Biochemist: The target is the ribosomal silencing factor RsfS from Eubacteriales: MTSLELAKEAAKILDSKKGIDIQAIGVREVTTLADYFVIAAGGSGTQVKALADEVEFQFKQLGISPNHIEGHRSNTWILLDYGNVVVHVFLKETRDFYDLERLWQDGEQIDLSSVLE

The starting antibody Fv is: VH: EVQLLESGGGLVQPGGSLRLSCAASGFTFSGYLMSWVRQAPGKGLEWVSSIRQGGGNQYYADSVKGRFTISRDNSKNTLYLQMNSLRAEDTAVYYCARLPFLFLLSDRNKSVWGQGTTVTVSS VL: QAVLTQPASLSASPGASASLTCTLRSGISVGRRAIYWYQQKPGSPPQYLLRYLSDSNKQQGSGVPSRFSGSKDASANAGILLISGLQSEDEADYYCMIERRRREVFGGGTKLTVL

Structure prediction before any mutation:
Amino acid sequence: MTSLELAKEAAKILDSKKGIDIQAIGVREVTTLADYFVIAAGGSGTQVKALADEVEFQFKQLGISPNHIEGHRSNTWILLDYGNVVVHVFLKETRDFYDLERLWQDGEQIDLSSVLE
Amino acid sequence: EVQLLESGGGLVQPGGSLRLSCAASGFTFSGYLMSWVRQAPGKGLEWVSSIRQGGGNQYYADSVKGRFTISRDNSKNTLYLQMNSLRAEDTAVYYCARLPFLFLLSDRNKSVWGQGTTVTVSS
Amino acid sequence: QAVLTQPASLSASPGASASLTCTLRSGISVGRRAIYWYQQKPGSPPQYLLRYLSDSNKQQGSGVPSRFSGSKDASANAGILLISGLQSEDEADYYCMIERRRREVFGGGTKLTVL
Repeated sequence: MTSLELAKEAAKILDSKKGIDIQAIGVREVTTLADYFVIAAGGSGTQVKALADEVEFQFKQLGISPNHIEGHRSNTWILLDYGNVVVHVFLKETRDFYDLERLWQDGEQIDLSSVLE
Repeated sequence: EVQLLESGGGLVQPGGSLRLSCAASGFTFSGYLMSWVRQAPGKGLEWVSSIRQGGGNQYYADSVKGRFTISRDNSKNTLYLQMNSLRAEDTAVYYCARLPFLFLLSDRNKSVWGQGTTVTVSS
Repeated sequence: QAVLTQPASLSASPGASASLTCTLRSGISVGRRAIYWYQQKPGSPPQYLLRYLSDSNKQQGSGVPSRFSGSKDASANAGILLISGLQSEDEADYYCMIERRRREVFGGGTKLTVL
């Protein structure tokens, strides 16, 4: 499974649990950190945790485990580090999304129309 | 306790080769991007190379690209730097480093540096 | 032209504040870069102090006193490390760092002397 395929799979999973404002950003040409960031929001801390948990659960079924999971304490932002793909789930009302978007605005916006319903 | 321990430094002639190793302990090595940073005598810090967690992505400073190869063995918790075609300007203390990950918000985002290993390139 | 420029030295009195600058080359905007700061004392490896992207996205390094803080001066295109309440132990070399074009770039360093 390529990094792009994994990023699209994360987006599909997040959409299946009604993630808000789902985006994927290609960052291979701008940073050493990852090939893709997948970003979604939840409307509550409970939803943020549920979204992150579902990605982790479904990826485990594919034999894929994260290197790190961070941000669990407040459920305002959870990061799942899958190496070449990093999944960010944040509380919609926080400023973390705007800081992340500003930081990576030179990245490639990935067309998710084929995987979101 | 998180620790990084470099080895493999020494005196080598110009044009020679040397392989540095960095033994990691106290953290899940396979989960971190790892770097080499050097410091020539009396000079500032210069980033040399980084390698992503899986080992599939390597990055080099222009001054070493084509001569140095970074690698890692996650089963041995070890980072490597193969240095070929060495020059006098490569003389430095070489640090193994886990640089801060931009998005880690917890106390786990602790930067770790080894004590360094000295490479001297001299005739 | 260097990507990051730091003054070579700076002196300040105990108890005062020091403002260390890290100026980015024309064409590289400070507003879009996380600025990392390191302290290095003689004979020791560098120590991570803090990262600053914005007031809402910053991090103090583990065990680093709150008198160390980061900011940016957009008009000067510079990252700023502020050290308040200077102590003799703050005498050290200070490096800024950014990621650019898939490389990590250090400034030349500032030697801070506490008189």

Structural biologist: All structures and binding effects here are computed predictions that only experiments could confirm.

Biochemist: Numbering each chain sequentially, with H: for heavy, L: for light and no prefix for the target, what do H:Ser30Leu and L:Arg102Thr do in the first round?

Structural biologist: The pair scores below the starting design. In CDR-L3, threonine still lies against Glu29 and Thr31 and adds Val30, but gives up the arginine's salt bridge to Glu29. In CDR-H1, H:Ser30 only grazes Asn67, leucine finds no lasting partner, and neighboring H:Gly31 loses its backbone hydrogen bond to His68. Either substitution could be responsible.

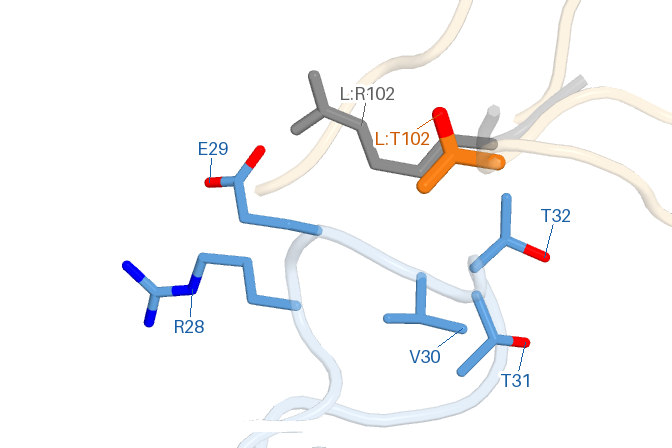
L:Arg102Thr near Glu29, Val30 and Thr31, with the old side chain gray, the new one orange and target residues blue. These views use one predicted model apiece and draw its polar contacts as dashes; the discussion ignores those that don't recur across predictions.

Biochemist: What about H:Leu33Asp in CDR-H1?

Structural biologist: Predicted affinity is far lower. The leucine rests against Thr32 in a target loop, and with aspartate the antibody cannot be placed reliably. Burying a charge where a nonpolar side chain sat is plausibly costly.

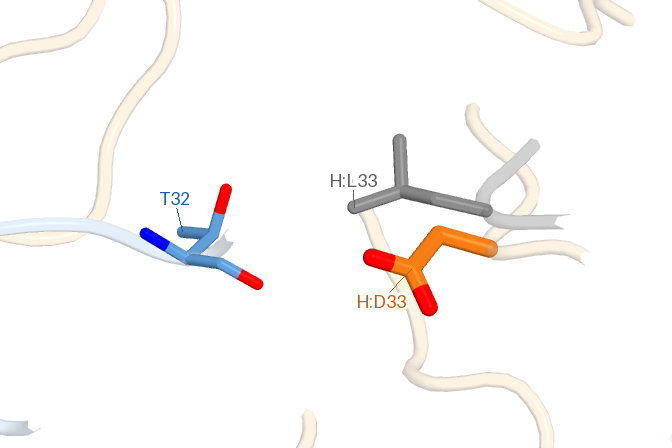
H:Leu33Asp beside Thr32.

Biochemist: And H:Gln53Tyr in CDR-H2?

Structural biologist: It is expected to hurt. Glutamine just brushes Asn67 and Asp81, whereas tyrosine hydrogen-bonds to the Tyr82 backbone and leans on Gly83. That looks like a gain, so the contacts don't explain the result.

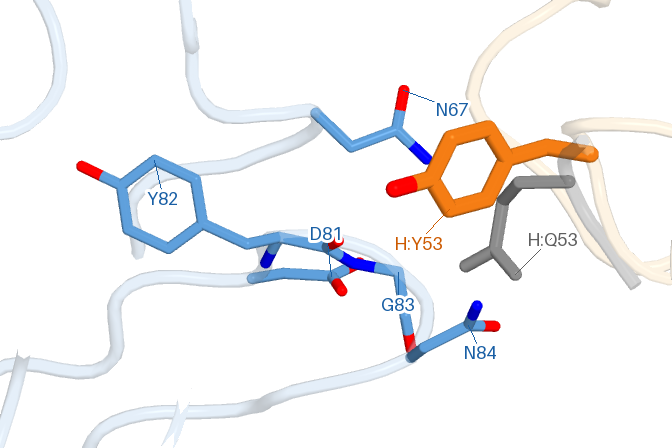
H:Gln53Tyr with Asn67, Asp81, Tyr82 and Gly83.

Biochemist: How does H:Leu104Phe fare in CDR-H3?

Structural biologist: It scores about level with the starting design and isn't kept. Leucine sits against Glu70 on a target strand. The larger ring skims Glu70, Trp77, Leu100 and Leu103 without settling on any, so its extra surface seems to buy nothing.

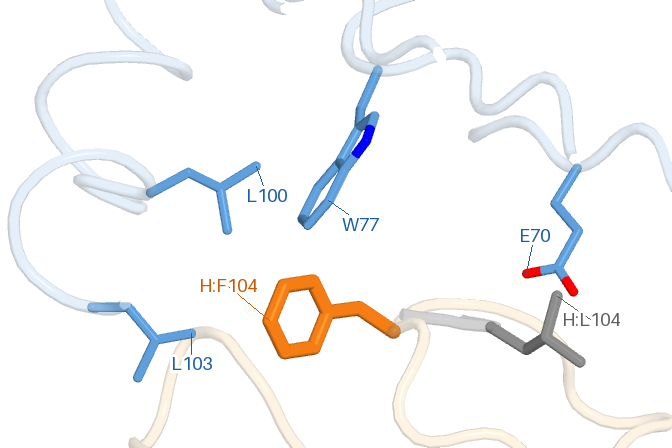
H:Leu104Phe among Glu70, Trp77, Leu100 and Leu103.

Biochemist: What happens with H:Arg52Leu in CDR-H2?

Structural biologist: The calculation strongly disfavors it. Arginine forms a salt bridge with Asp35, hydrogen-bonds to Asn84 and the backbones of Thr32 and Ala34, and lies against Ala34. Leucine's side chain has neither charge nor hydrogen-bond donors, which probably explains why no dependable binding arrangement emerges.

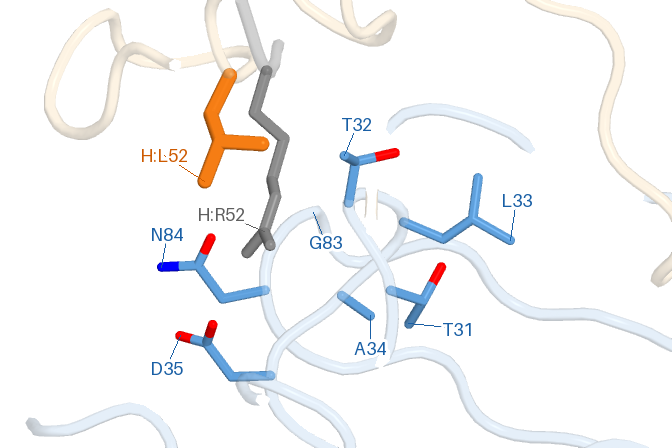
H:Arg52Leu, laid onto the earlier design's pose, near Thr32, Ala34, Asp35 and Asn84.

Biochemist: Suppose CDR-H3 takes both H:Phe103Ser and H:Leu105Trp?

Structural biologist: The predicted effect is strongly negative. H:Phe103 nestles among strand residues Phe37, Trp77, Leu79 and His88 and helix residues Leu100, Leu103 and Trp104, while H:Leu105 has no stable contact. The variant's position on the target is uncertain. I suspect that small, polar serine leaves this hydrophobic pocket empty, though this round cannot separate the substitutions.

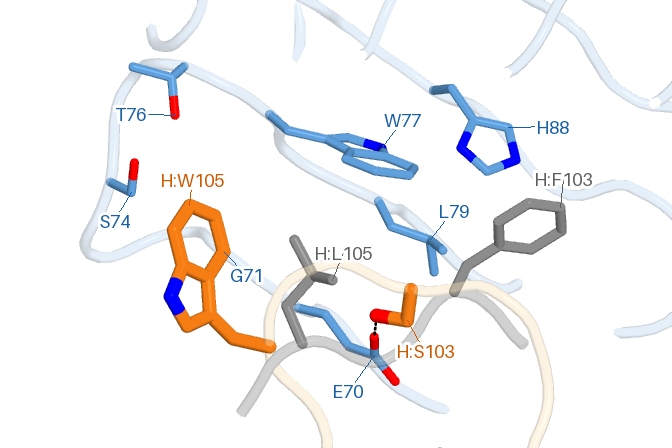
H:Phe103Ser and H:Leu105Trp with Glu70, Trp77, Leu79 and His88.

Biochemist: What does L:Ser56Tyr do in CDR-L2?

Structural biologist: It is expected to help, and the variant replaces the starting design as the running best. Serine's hydrogen bond to Asp99 gives way to tyrosine packing against Phe97 in a target helix. Elsewhere, H:Ser106 gains a backbone hydrogen bond to Glu70. Bringing aromatic surfaces together may be worth more than a polar contact for which water competes.

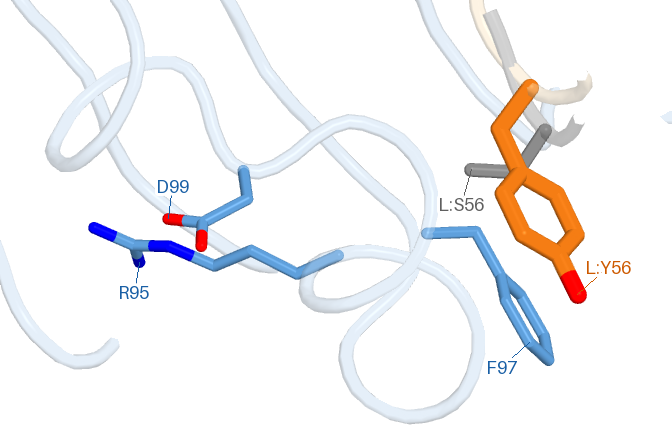
L:Ser56Tyr near Arg95, Phe97 and Asp99.

Biochemist: On that background, how about H:Phe101Ile in CDR-H3?

Structural biologist: Predicted affinity is essentially unchanged, so phenylalanine stays. Its ring presses on the target's Leu33, which isoleucine hardly reaches. Meanwhile H:Phe103 trades contact with His88 for Asp81. A smaller hydrophobic residue appears tolerable here.

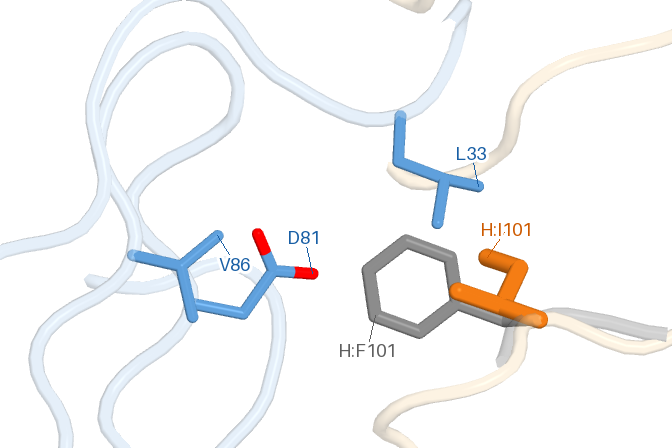
H:Phe101Ile with the target's Leu33, Asp81 and Val86.

Biochemist: And H:Phe103Tyr together with H:Ser106Tyr, in the same loop?

Structural biologist: They score far below the running best. H:Tyr103 stays in the pocket, gaining Trp77 and losing Trp104. H:Tyr106 only glances off Glu70, where serine made side-chain and backbone hydrogen bonds. H:Arg108 also loses its salt bridge to Glu70 and its hydrogen bond to the Ile69 backbone, although H:Gln53 picks up Asn67 and Asp81. The cause could be a hydroxyl in a greasy pocket, excess bulk beside Glu70, or both.

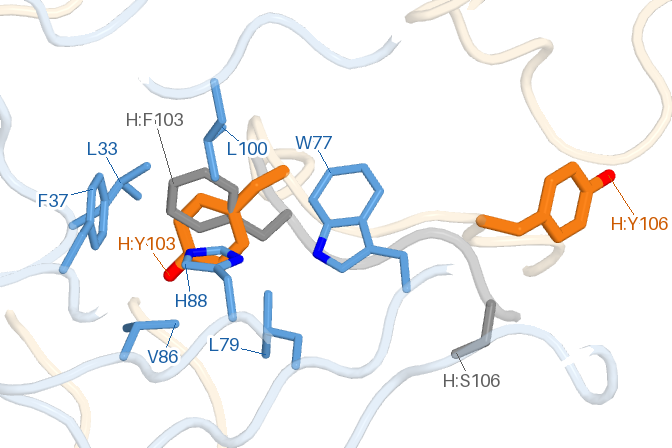
H:Phe103Tyr and H:Ser106Tyr, shown with Phe37, Trp77, Leu79 and His88.

Biochemist: What comes of H:Arg108Glu in CDR-H3 with L:Arg33Tyr in CDR-L1?

Structural biologist: The calculation favors the pair, and both join L:Ser56Tyr in the running best. The contacts don't account for this: glutamate gives up the arginine's links to Ile69 and Glu70 without replacing them, and neither L:Arg33 nor L:Tyr33 engages the target consistently. Reduced positive charge or altered loop conformations might matter, but neither substitution can be credited alone.

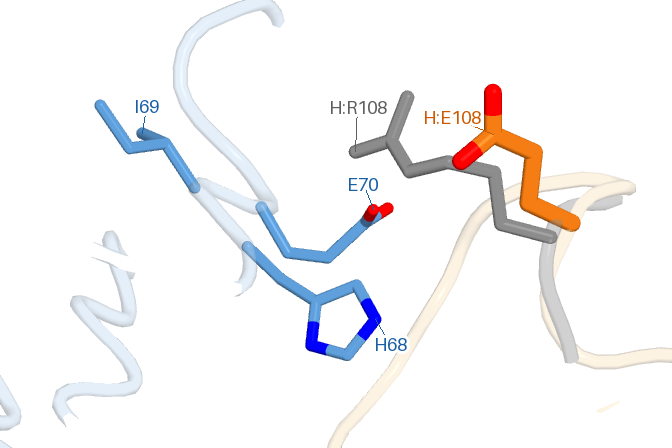
H:Arg108Glu near His68, Ile69 and Glu70.

Biochemist: What about H:Leu104Pro in CDR-H3?

Structural biologist: Predicted affinity is lower. Leucine now lies against His68 and Glu70, whereas proline meets Trp77 and Tyr98. H:Tyr32 loses its packing against His68, and H:Phe103 parts from Leu100 and Trp104. Since phenylalanine is tolerated at this position, proline's constrained backbone may be reshaping the loop.

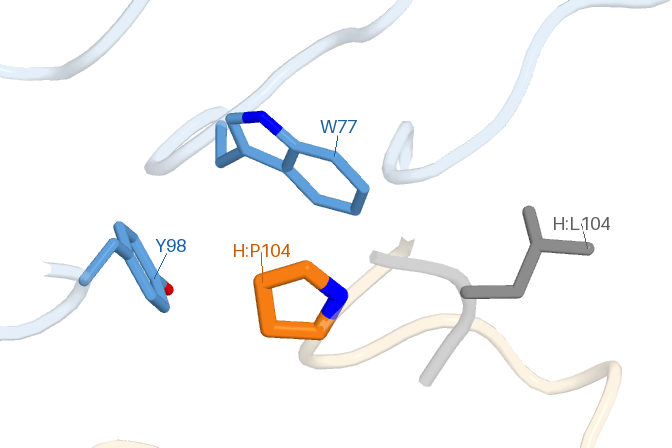
H:Leu104Pro by Trp77 and Tyr98, with the old binder laid onto the new pose.

Biochemist: How does H:Tyr59Asn in CDR-H2 compare?

Structural biologist: It scores below the running best. Tyrosine covers Thr32, which the shorter asparagine scarcely meets, and L:Glu99 stops packing against that threonine too. The ring probably helps seat this target loop between the antibody chains.

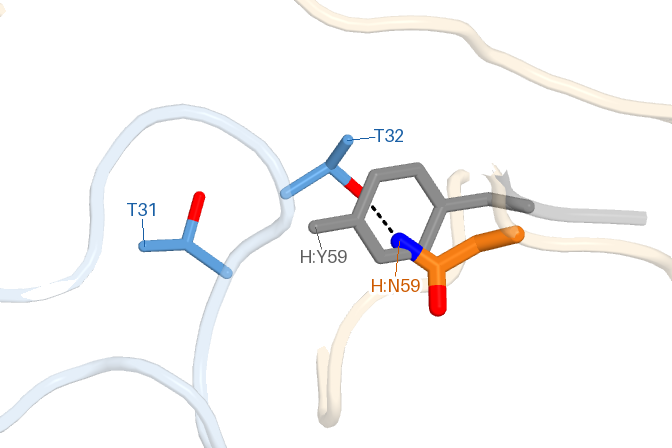
H:Tyr59Asn beside Thr31 and Thr32.

Biochemist: And combining H:Gly31Asn with H:Leu33Gln in CDR-H1?

Structural biologist: The predicted effect is roughly neutral, and neither is carried forward. Asparagine keeps the backbone hydrogen bond to His68, and also contacts Asn67 and bonds to its backbone. Glutamine replaces leucine's packing against Thr32 with a hydrogen bond, while L:Glu99 loses packing and a hydrogen bond there. Gains and losses may cancel. At least in this pairing, an uncharged polar residue is accepted where aspartate is not.

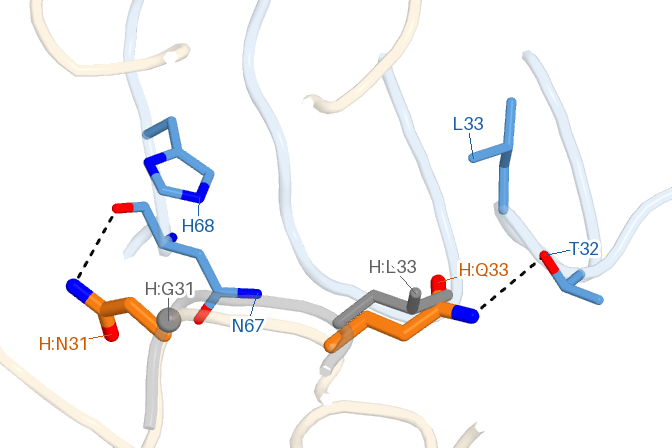
H:Gly31Asn and H:Leu33Gln with Thr32, Asn67 and His68.

Biochemist: What follows from H:Phe101Val in CDR-H3 plus L:Glu99Thr in CDR-L3?

Structural biologist: Together they are expected to hurt a great deal. Valine still contacts the target's Leu33, but threonine barely reaches Thr31 and Thr32, where glutamate packed and hydrogen-bonded. H:Phe103 shifts from Trp77, Leu100 and Trp104 toward the target's Leu33 and Val86, and H:Arg52 also meets that leucine. Given the neutral H:Phe101Ile result, I suspect the lost glutamate network, though valine is smaller still and may contribute.

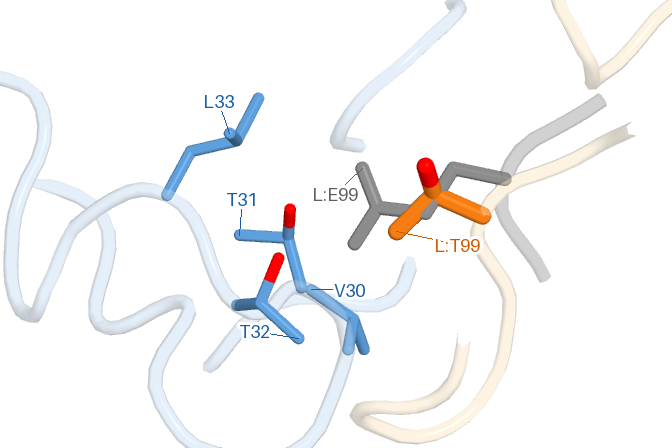
L:Glu99Thr along the target's Val30, Thr31, Thr32 and Leu33.

Biochemist: What does H:Leu105Trp do by itself?

Structural biologist: It scores about the same as the running best and isn't adopted. In this background, the CDR-H3 leucine touches Trp77. Tryptophan keeps that contact and adds His72 and a backbone hydrogen bond to Glu70, with no evident benefit. This points to H:Phe103Ser as the likelier problem in the earlier pair, although the backgrounds differ.

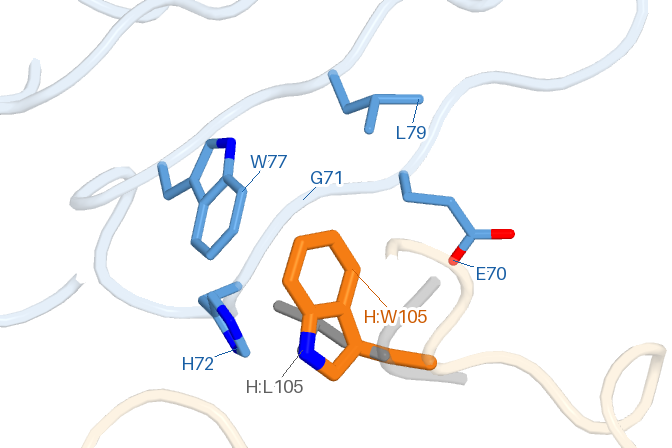
H:Leu105Trp near Glu70, His72 and Trp77.

Biochemist: Which design is best overall?

Structural biologist: The one carrying L:Ser56Tyr, H:Arg108Glu and L:Arg33Tyr. Its predicted affinity is far higher than the starting design's, with moderate confidence in the modelled interface.

Its sequence is: VH: EVQLLESGGGLVQPGGSLRLSCAASGFTFSGYLMSWVRQAPGKGLEWVSSIRQGGGNQYYADSVKGRFTISRDNSKNTLYLQMNSLRAEDTAVYYCARLPFLFLLSDENKSVWGQGTTVTVSS VL: QAVLTQPASLSASPGASASLTCTLRSGISVGRYAIYWYQQKPGSPPQYLLRYLSDYNKQQGSGVPSRFSGSKDASANAGILLISGLQSEDEADYYCMIERRRREVFGGGTKLTVL

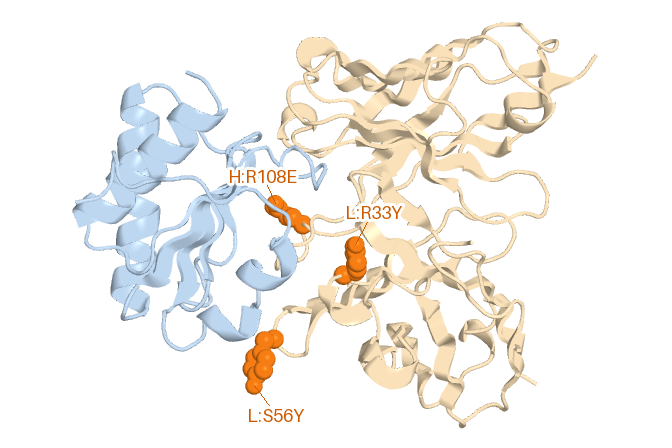
The whole final complex, with the target pale blue, the binder pale orange and side chains that differ from the start as orange spheres.

Biochemist: So what does this target want from a binder?

Structural biologist: The predictions favor H:Phe103 in the hydrophobic pocket between the target's strands and helix. Around the loop from Glu29 to Asp35, they favor long, charged side chains that can hydrogen-bond, H:Arg52 and probably L:Glu99, supported by the ring of H:Tyr59, an uncharged residue such as H:Leu33, and a hydrophobic one such as H:Phe101. They also favor aromatic L:Tyr56 against Phe97. Evidence for small, polar H:Ser106 beside Glu70 and positive L:Arg102 beside Glu29 comes only from paired substitutions, as does the benefit of H:Glu108 with L:Tyr33.

The calculation argues against aspartate in place of H:Leu33, proline in place of H:Leu104, tyrosine in place of H:Gln53, and shortening the side chains that hold Thr32 or fill the pocket. Extra contacts alone do not reliably raise predicted affinity, so the favored approach is to preserve the pocket and loop interactions while varying the positions around them.